# Stepwise mutation of a minibinder against an archaeal zinc-binding protein

Target, a zinc-binding protein from Archaea (possibly one domain of it): MLIPMIGIVACGGEEISEGTVTRVATRIVMEELKPTQTMVICLPLYISGKEDERAFVRKQPTIIVDGCDKGCAEKVIKMNGGNVAAVIRVSDVMRAYGLKSNSRRKLDEESEKLARKVAEKIAEEVDRIIGEMTKQTAMKFNI

Starting minibinder: HLSRARRRARREERAYARLLRRMSDRDVIAEYGRMLENEEAKARYGIFVIIELQRRIARNPSLREEAREVFRRHQ

Here is the predicted structure of the unmutated complex.
């Protein structure tokens, strides 16, 4: 039986600091919160059509982490038939918690708080998604 | 830094799987019940318990009803 692995696609944008926040948050999830349950997908490889990335995102539930309301990563994955299990936008988290981001290159203390809050939201979605998959597996085994 | 965190977490998973493999059938069913009481444990380790339980049921089909009774009690 294949152990589930959740994909994460972060924003590739460098024009606004929210993009940097998505990538820092994703790194926190991958390195600290869910190191064996998540895999970060390289968005440029995915867009170029690399089969490994396309097949993974098609087959495994994938969390999209966009920086702003434009939702670019979400659109790309949906346009190409990816399995979008959840979408998190840094701009939504900023509004919900009254946090701001400062610079594309170096995050200040408030931006690091924002990145950690975003990481916590990603981890919550990982837990929800894996919990549902576990329930479905138990049902398939009639237990 | 990623390698270290992932290796540590994977070692923990392997240790847990080894523990499950050494449990009695009764203890695996009890572990299933404990898993059902805790959403975080379910997300983190639930799949390992489900896989081990299914392996046990394949050898002893009567365990299926015991497992289903545990599930019903924890709803």
């Amino acid at each position: 039986m294949l152990i589930p692995m959740i994909g994460i696609v972060a924003c590739g944008g460098e024009e606004i600091s929210e993009g940097t926040v998505t990538r820092v948050a994703t790194r926190i999830v991958m390195e600290e919160l869910k190191p064996t349950q998540t895999m970060v997908i390289c968005l440029p490889l995915y867009i170029s059509g690399k089969e490994d990335e396309r097949a993974f995102v098609r087959k495994q539930p994938t969390i999209i982490v966009d920086g702003c309301d434009k939702g670019c990563a979400e659109k790309v994955i949906k346009m190409n038939g990816g399995n979008v299990a959840a979408v998190i936008r840094v701009s939504d988290v900023m509004r919900a918690y009254g946090l701001k981001s400062n610079s594309r290159r170096k995050l200040d203390e408030e931006s690091e708080k924002l990145a950690r809050k975003v990481a916590e939201k990603i981890a919550e979605e990982v837990d929800r998604i894996i919990g549902e998959m576990t329930k479905q597996t138990a049902m398939k085994f009639n237990i | 830094h990623l390698s270290r965190a992932r290796r540590r977490a994977r070692r923990e998973e392997r240790a847990y799987a080894r523990l499950l493999r050494r449990m009695s059938d009764r203890d695996v069913i009890a572990e299933y019940g404990r898993m059902l009481e805790n959403e975080e444990a379910k997300a983190r380790y639930g799949i390992f318990v489900i896989i081990e339980l299914q392996r046990r049921i394949a050898r002893n089909p009567s365990l299926r009803e015991e497992a289903r009774e545990v599930f019903r009690r924890h709803q």

None of these binders was made or assayed, so every structure and binding effect is a computed prediction.

## Step 1: L53Q

Leu53, in the binder's third helix, packed against target Ile143. Where L53Q was made, predicted affinity fell sharply, and the starting design remained the current lead. No reliable pose emerged. A polar amide was probably a poor substitute for leucine beside a hydrophobic isoleucine.

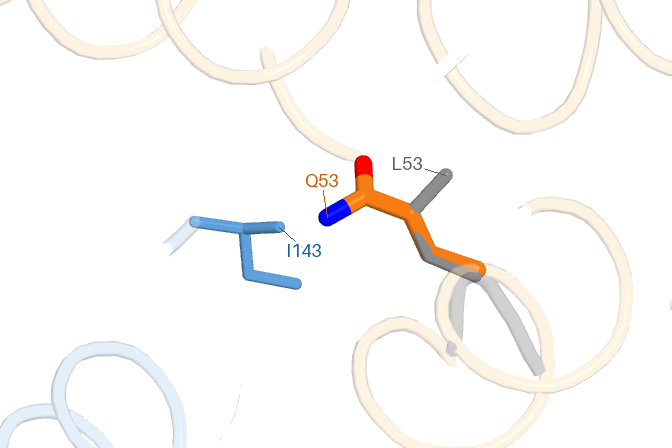
L53Q near target Ile143, with the old side chain in gray, the new one in orange and target residues in blue. The close-ups each come from a single predicted structure, whose polar contacts are dashed; the discussion ignores those that don't recur across predictions.

## Step 2: L53E

The same binder leucine, resting on target Ile143, became glutamate. This mutation lowered modelled affinity and was dropped. The binder docked differently, with Glu53 only grazing target Met1 and Leu2. Both polar replacements suggested that this site needed a hydrophobic side chain.

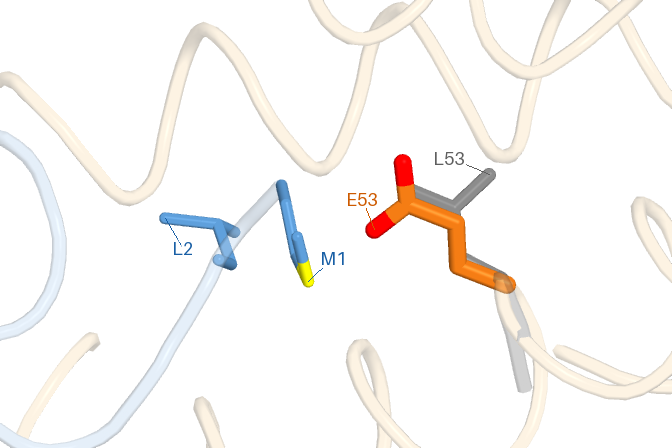
L53E with target Met1 and Leu2.

## Step 3: Y32M

Tyr32, in the binder's second helix, hydrogen-bonded to the backbone of target Ile143. The predicted binding verdict on Y32M was steady, and the current lead stayed. Met32 made no lasting contact, and binder Ala67 left Ile143. Binder Arg68, however, gained packing there and a bond to the target's Asn142 backbone, perhaps compensating.

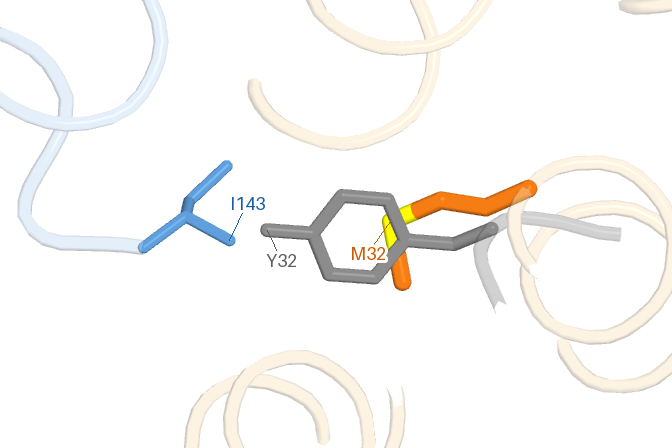
Y32M with target Ile143.

## Step 4: R6Y

Arg6, in the binder's first helix, lay against target Pro35 and hydrogen-bonded to its backbone. Once R6Y was in the sequence, expected affinity was lower, so it was discarded. The pose shifted, placing Tyr6 on target Met5 and Met39, while binder Glu13 lost its hold on target Thr36. The ring's new contacts apparently could not repay the displacement of this helix.

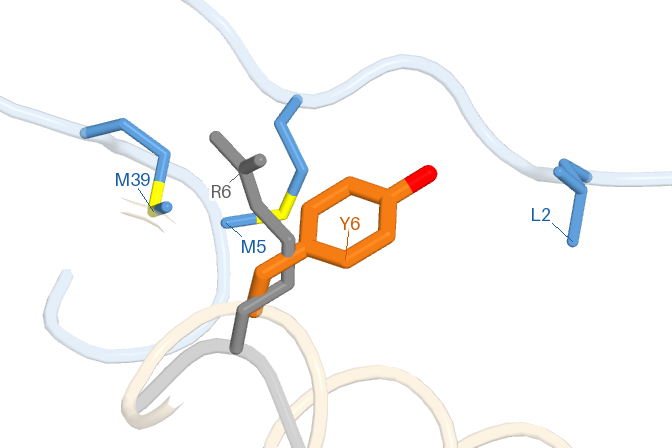
R6Y with target Leu2, Met5 and Met39.

## Step 5: R44L

Arg44, in the binder's third helix, only brushed target Thr36 and Gln37. The computed check flagged affinity as down for R44L, and it was not kept. Leu44 packed on Gln37, but binder Arg6 and Glu13 lost their hydrogen bonds to target Pro35 and Thr36. A local gain seemed to cost more elsewhere.

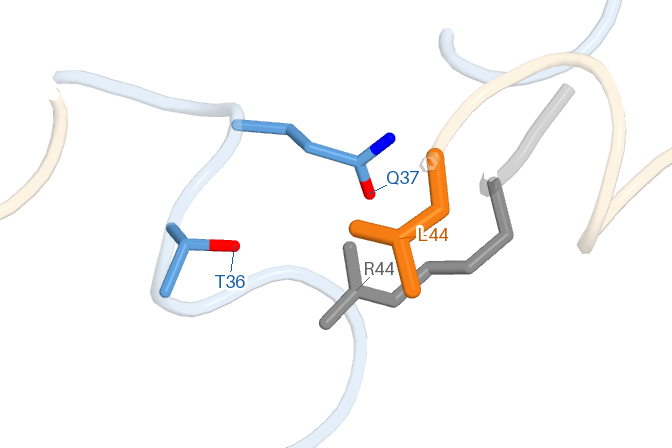
R44L with target Thr36 and Gln37.

## Step 6: R44M

Methionine next replaced the binder's Arg44, at the fringe of target Thr36 and Gln37. With R44M, predicted affinity slipped, leaving the current lead in place. Met44 hardly reached Gln37, and the same two hydrogen bonds vanished. Arginine may have helped indirectly to position the binder along this target loop.

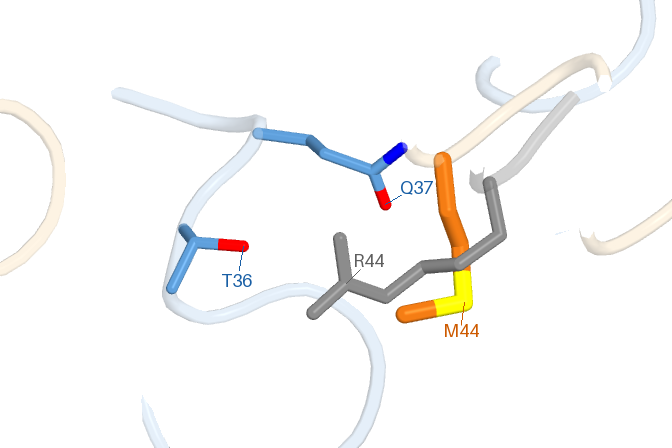
R44M with target Thr36 and Gln37.

## Step 7: R6E

This mutation reversed the charge of binder Arg6, which packed on target Pro35 and bonded to its backbone. It cut modelled affinity severely and was set aside. The complex had no dependable pose. Glutamate cannot donate a hydrogen bond to a backbone carbonyl, which may have mattered in this sequence.

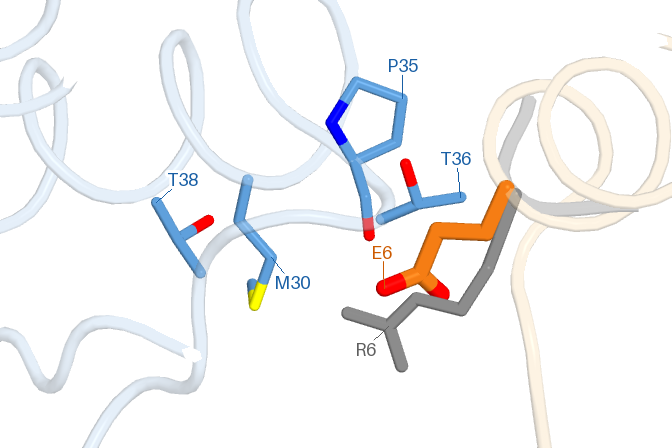
R6E with target Met30, Pro35, Thr36 and Thr38.

## Step 8: I50E

Ile50, in the binder's third helix, nestled against Thr134, Ala138 and Phe141 of a target helix. The computed verdict on I50E was much weaker binding, and it was rejected. No convincing pose remained, plausibly because burying a carboxylate against this largely nonpolar surface carries a high desolvation cost.

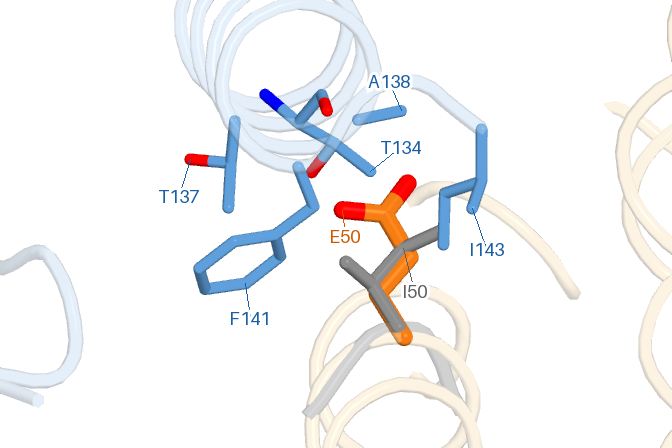
I50E with target Thr134, Ala138 and Phe141.

## Step 9: R10D+E13V+I50A

In the binder, Arg10 and Glu13 both touched target Thr36, with Glu13 also hydrogen-bonding to it, and Ile50 covered target Thr134, Ala138 and Phe141. Once all three mutations were in, expected affinity was far lower, and none was retained. The pose became uncertain. Losing the hydrogen bond and shrinking a hydrophobic anchor could both have hurt, but their effects could not be separated.

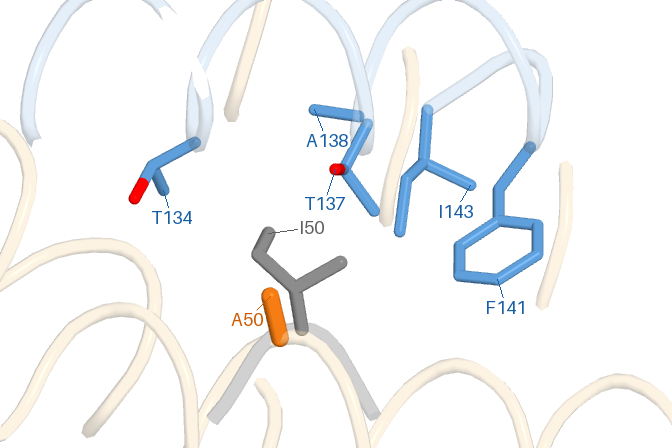
I50A with target Thr134, Ala138 and Phe141.

## Step 10: R64K

Arg64, in the binder's fourth helix, bonded to the backbone of target Phe141 and packed on target Asn142. Predicted affinity registered a steep drop with R64K, so arginine stayed. No trustworthy pose was found. Because lysine preserves the charge, arginine's reach and multiple hydrogen-bond donors were probably what counted.

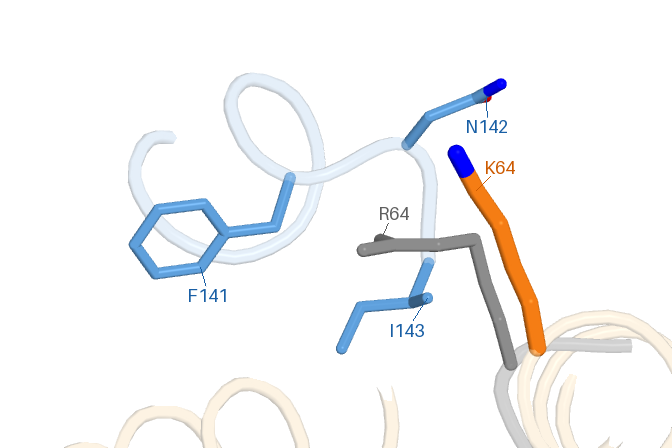
R64K with target Phe141, Asn142 and Ile143.

## Step 11: R44N+I47V+I51Y

Along the binder's third helix, Arg44 skimmed target Thr36 and Gln37, Ile47 packed on target Thr137, and Ile51 met target Met1. Where these mutations were combined, modelled affinity declined, and the current lead held. Tyr51 lay on target Thr137 and Phe141, while Asn44 and Val47 made only glancing contacts. The tyrosine may not have made up for the smaller side chains, though no single mutation could be blamed.

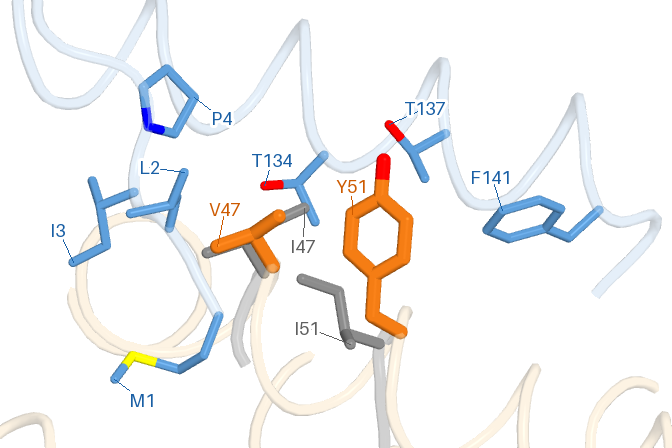
I47V+I51Y with target Met1, Pro4, Thr137 and Phe141.

## Step 12: I50M

Binder Ile50, seated on target Thr134, Ala138 and Phe141, became methionine. The swap greatly reduced predicted affinity and was abandoned. No well-defined pose survived. Since methionine is also hydrophobic, the site likely depended on isoleucine's compact, branched shape as well.

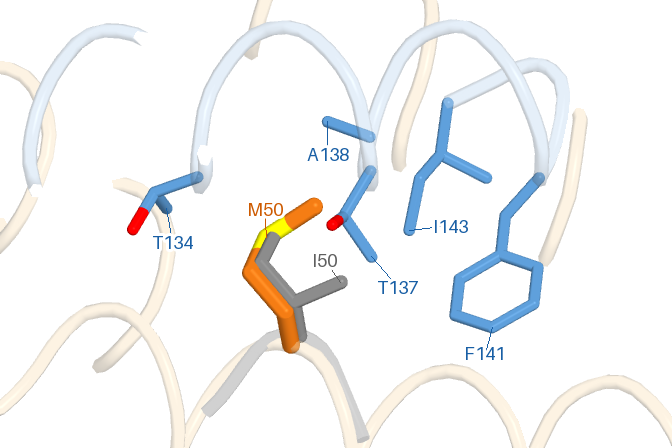
I50M with target Thr134, Ala138 and Phe141.

## Step 13: Q54H

Gln54, in the binder's third helix, leaned on target Phe141. The predicted verdict on Q54H was improved binding, and this variant became the current lead. His54 kept the contact, and its flat ring may have suited the phenylalanine better. Binder Ile50 gained target Thr137 and binder Arg68 bonded to the target's Asn142 backbone, although binder Tyr32 and Ala67 lost contacts with target Ile143.

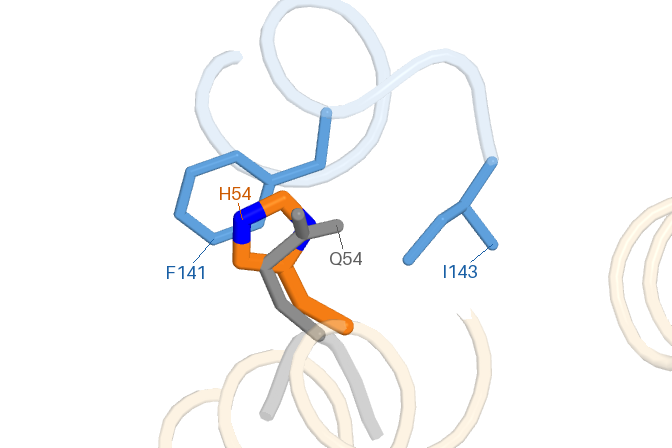
Q54H with target Phe141 and Ile143.

## Step 14: R6E+A17R+K42T

In the current lead, Arg6 bonded to the target's Pro35 backbone, Ala17 had no regular partner, and Lys42 sat near the like-charged target Lys135. Once this trio was in the sequence, expected affinity was higher, and all three were carried forward in a new current lead.

Glu6 packed on target Pro35, Arg17 grazed target Ile3, and Thr42 packed on target Thr134. Binder Tyr32 regained its bond to target Ile143. Relief of the lysine repulsion was a plausible contributor, but it was never isolated. R6E alone had fared very badly in the starting design, so its effect apparently depended on the surrounding sequence.

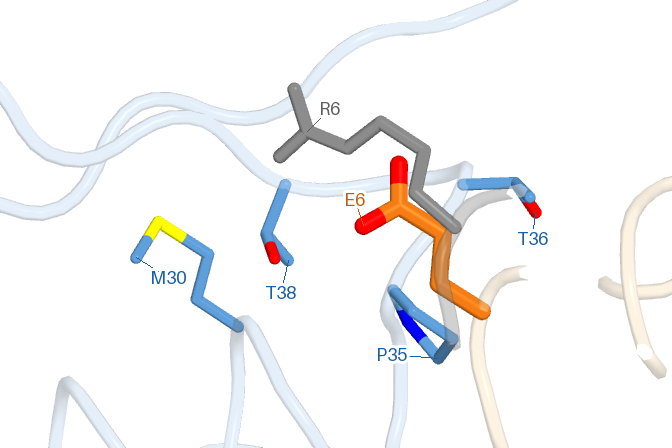
R6E with target Met30, Pro35, Thr36 and Thr38.

## Step 15: R68Q

Arg68, in the binder's fourth helix, hydrogen-bonded to target Asn142 and packed on both it and target Ile143. The computed affinity reading for R68Q was essentially flat, and the mutation was not adopted. Gln68 kept those contacts and added a bond to the Asn142 backbone, suggesting that positive charge was dispensable here. Binder Glu39 also reached target Asp127 and Arg128, and binder Glu40 formed a salt bridge with target Lys34, without evident benefit.

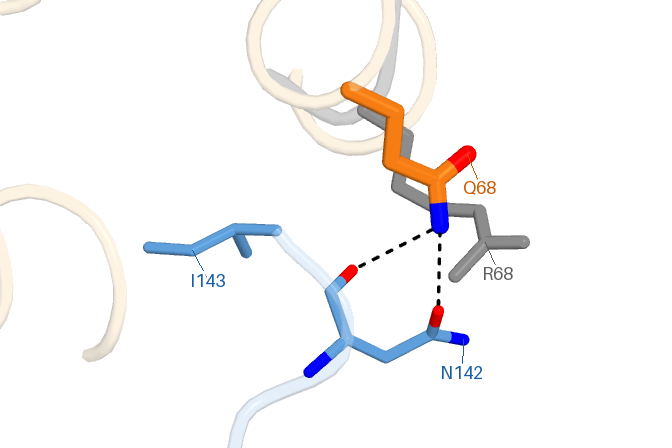
R68Q with target Asn142 and Ile143.

## Step 16: A43S

Ala43, in the binder's third helix, packed on target Asp127 and Ile130, and its backbone bonded to target Gln37. Where A43S was made, predicted affinity plunged, so alanine was retained. The pose shifted, Ser43 scarcely met Gln37 and Ile130, and binder Glu6 and Glu13 left target Pro35 and Thr36. Even a small hydroxyl seemed unwelcome in this close fit.

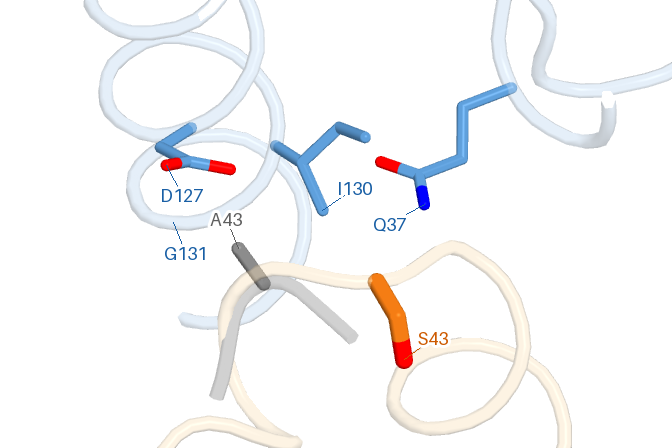
A43S with target Gln37, Asp127 and Ile130.

## Step 17: A43N

Asparagine then replaced binder Ala43, with its backbone bond to target Gln37 and packing on target Asp127 and Ile130. This lowered modelled affinity, and the current lead was unchanged. Asn43 preserved the Gln37 and Asp127 contacts and bonded to the target's Gly131 backbone, but no longer packed on Ile130. Binder Thr42 also left target Thr134. As with serine, polarity probably suited the site less well than a methyl group.

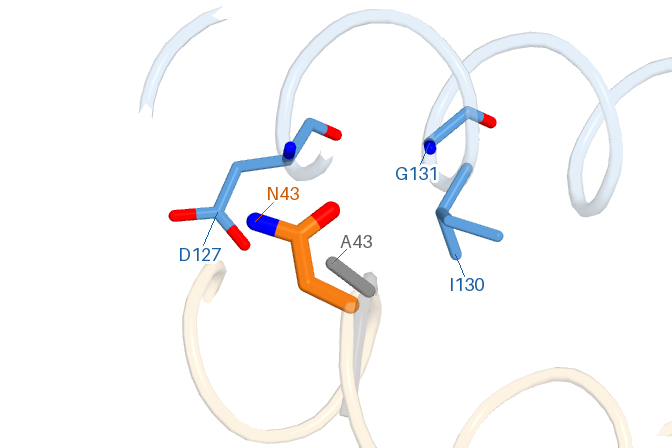
A43N with target Asp127, Ile130 and Gly131.

## Step 18: M35I

Met35, in the binder's second helix, had no consistent contact with the target. The computed verdict on M35I was stronger binding, making this variant the current lead. Ile35 did not engage the target either. Binder Glu39 and Glu40 gained the contacts seen with R68Q, but those had brought no benefit then, so they did not explain the result. An effect on the binder's internal packing was possible.

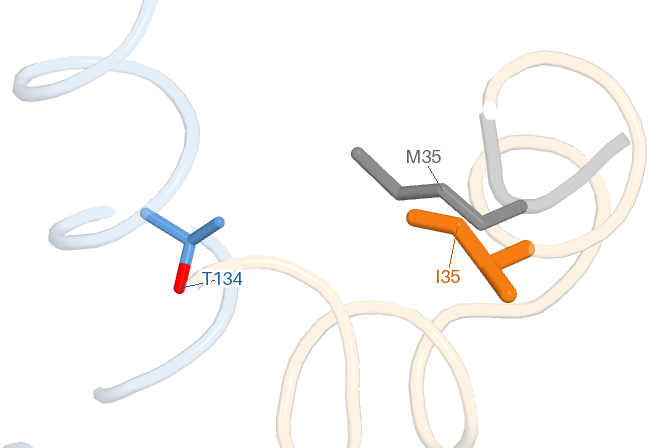
M35I with target Thr134.

## Step 19: S3E+E6Q+I50Y

Binder Ser3, in a loop, brushed target Glu31, binder Glu6 rested on target Pro35, and binder Ile50 packed on target Thr134, Ala138 and Phe141. Once these mutations were in, expected affinity was far lower, and they were discarded. No credible pose formed. A bulky tyrosine may have crowded the Ile50 site, consistent with the earlier replacements, though the other two mutations could have contributed.

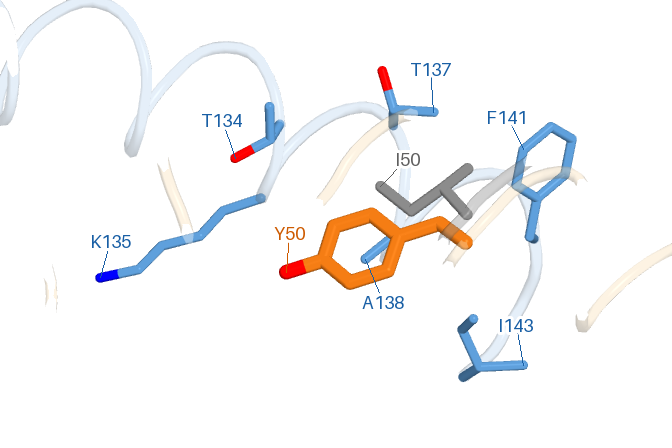
I50Y with target Thr134, Ala138 and Phe141.

## The final design and what the predictions favored

The best design carried R6E+A17R+M35I+K42T+Q54H. It had a confidently modelled interface and was predicted to bind far better than the starting minibinder.

Final sequence: HLSRAERRARREERAYRRLLRRMSDRDVIAEYGRILENEEATARYGIFVIIELHRRIARNPSLREEAREVFRRHQ

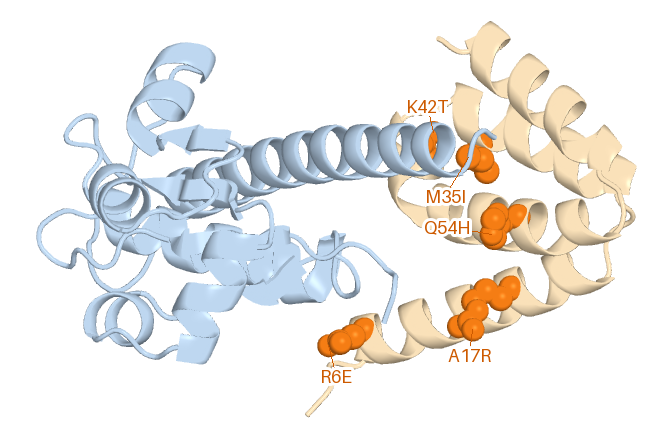
The final complex, with the target in pale blue, the binder in pale orange and side chains that differ from the start as orange spheres.

The predictions favored closely fitted hydrophobic side chains against the target's last helix and tail. Binder Ile50 suited target Thr134, Ala138 and Phe141, and every variant that replaced it lost a reliable pose. Binder Leu53 was preferred over polar residues against target Ile143, and histidine over glutamine at binder position 54 beside target Phe141. Binder Ala43 was favored as a small, nonpolar residue against target Asp127 and Ile130.

Among polar contacts, the models favored arginine at binder position 64 for bonding to the backbone of the target's tail, whereas position 68 accepted glutamine and the Tyr32 bond was expendable. They also tended to favor designs that kept binder Glu13 on target Thr36. Threonine at binder position 42 removed a like charge near target Lys135, though it was tried only in combination.

The predictions argued against polar groups at binder positions 43, 50 and 53, hydrophobic replacements for binder Arg44, and the assumption that swaps such as isoleucine to methionine or arginine to lysine would be harmless.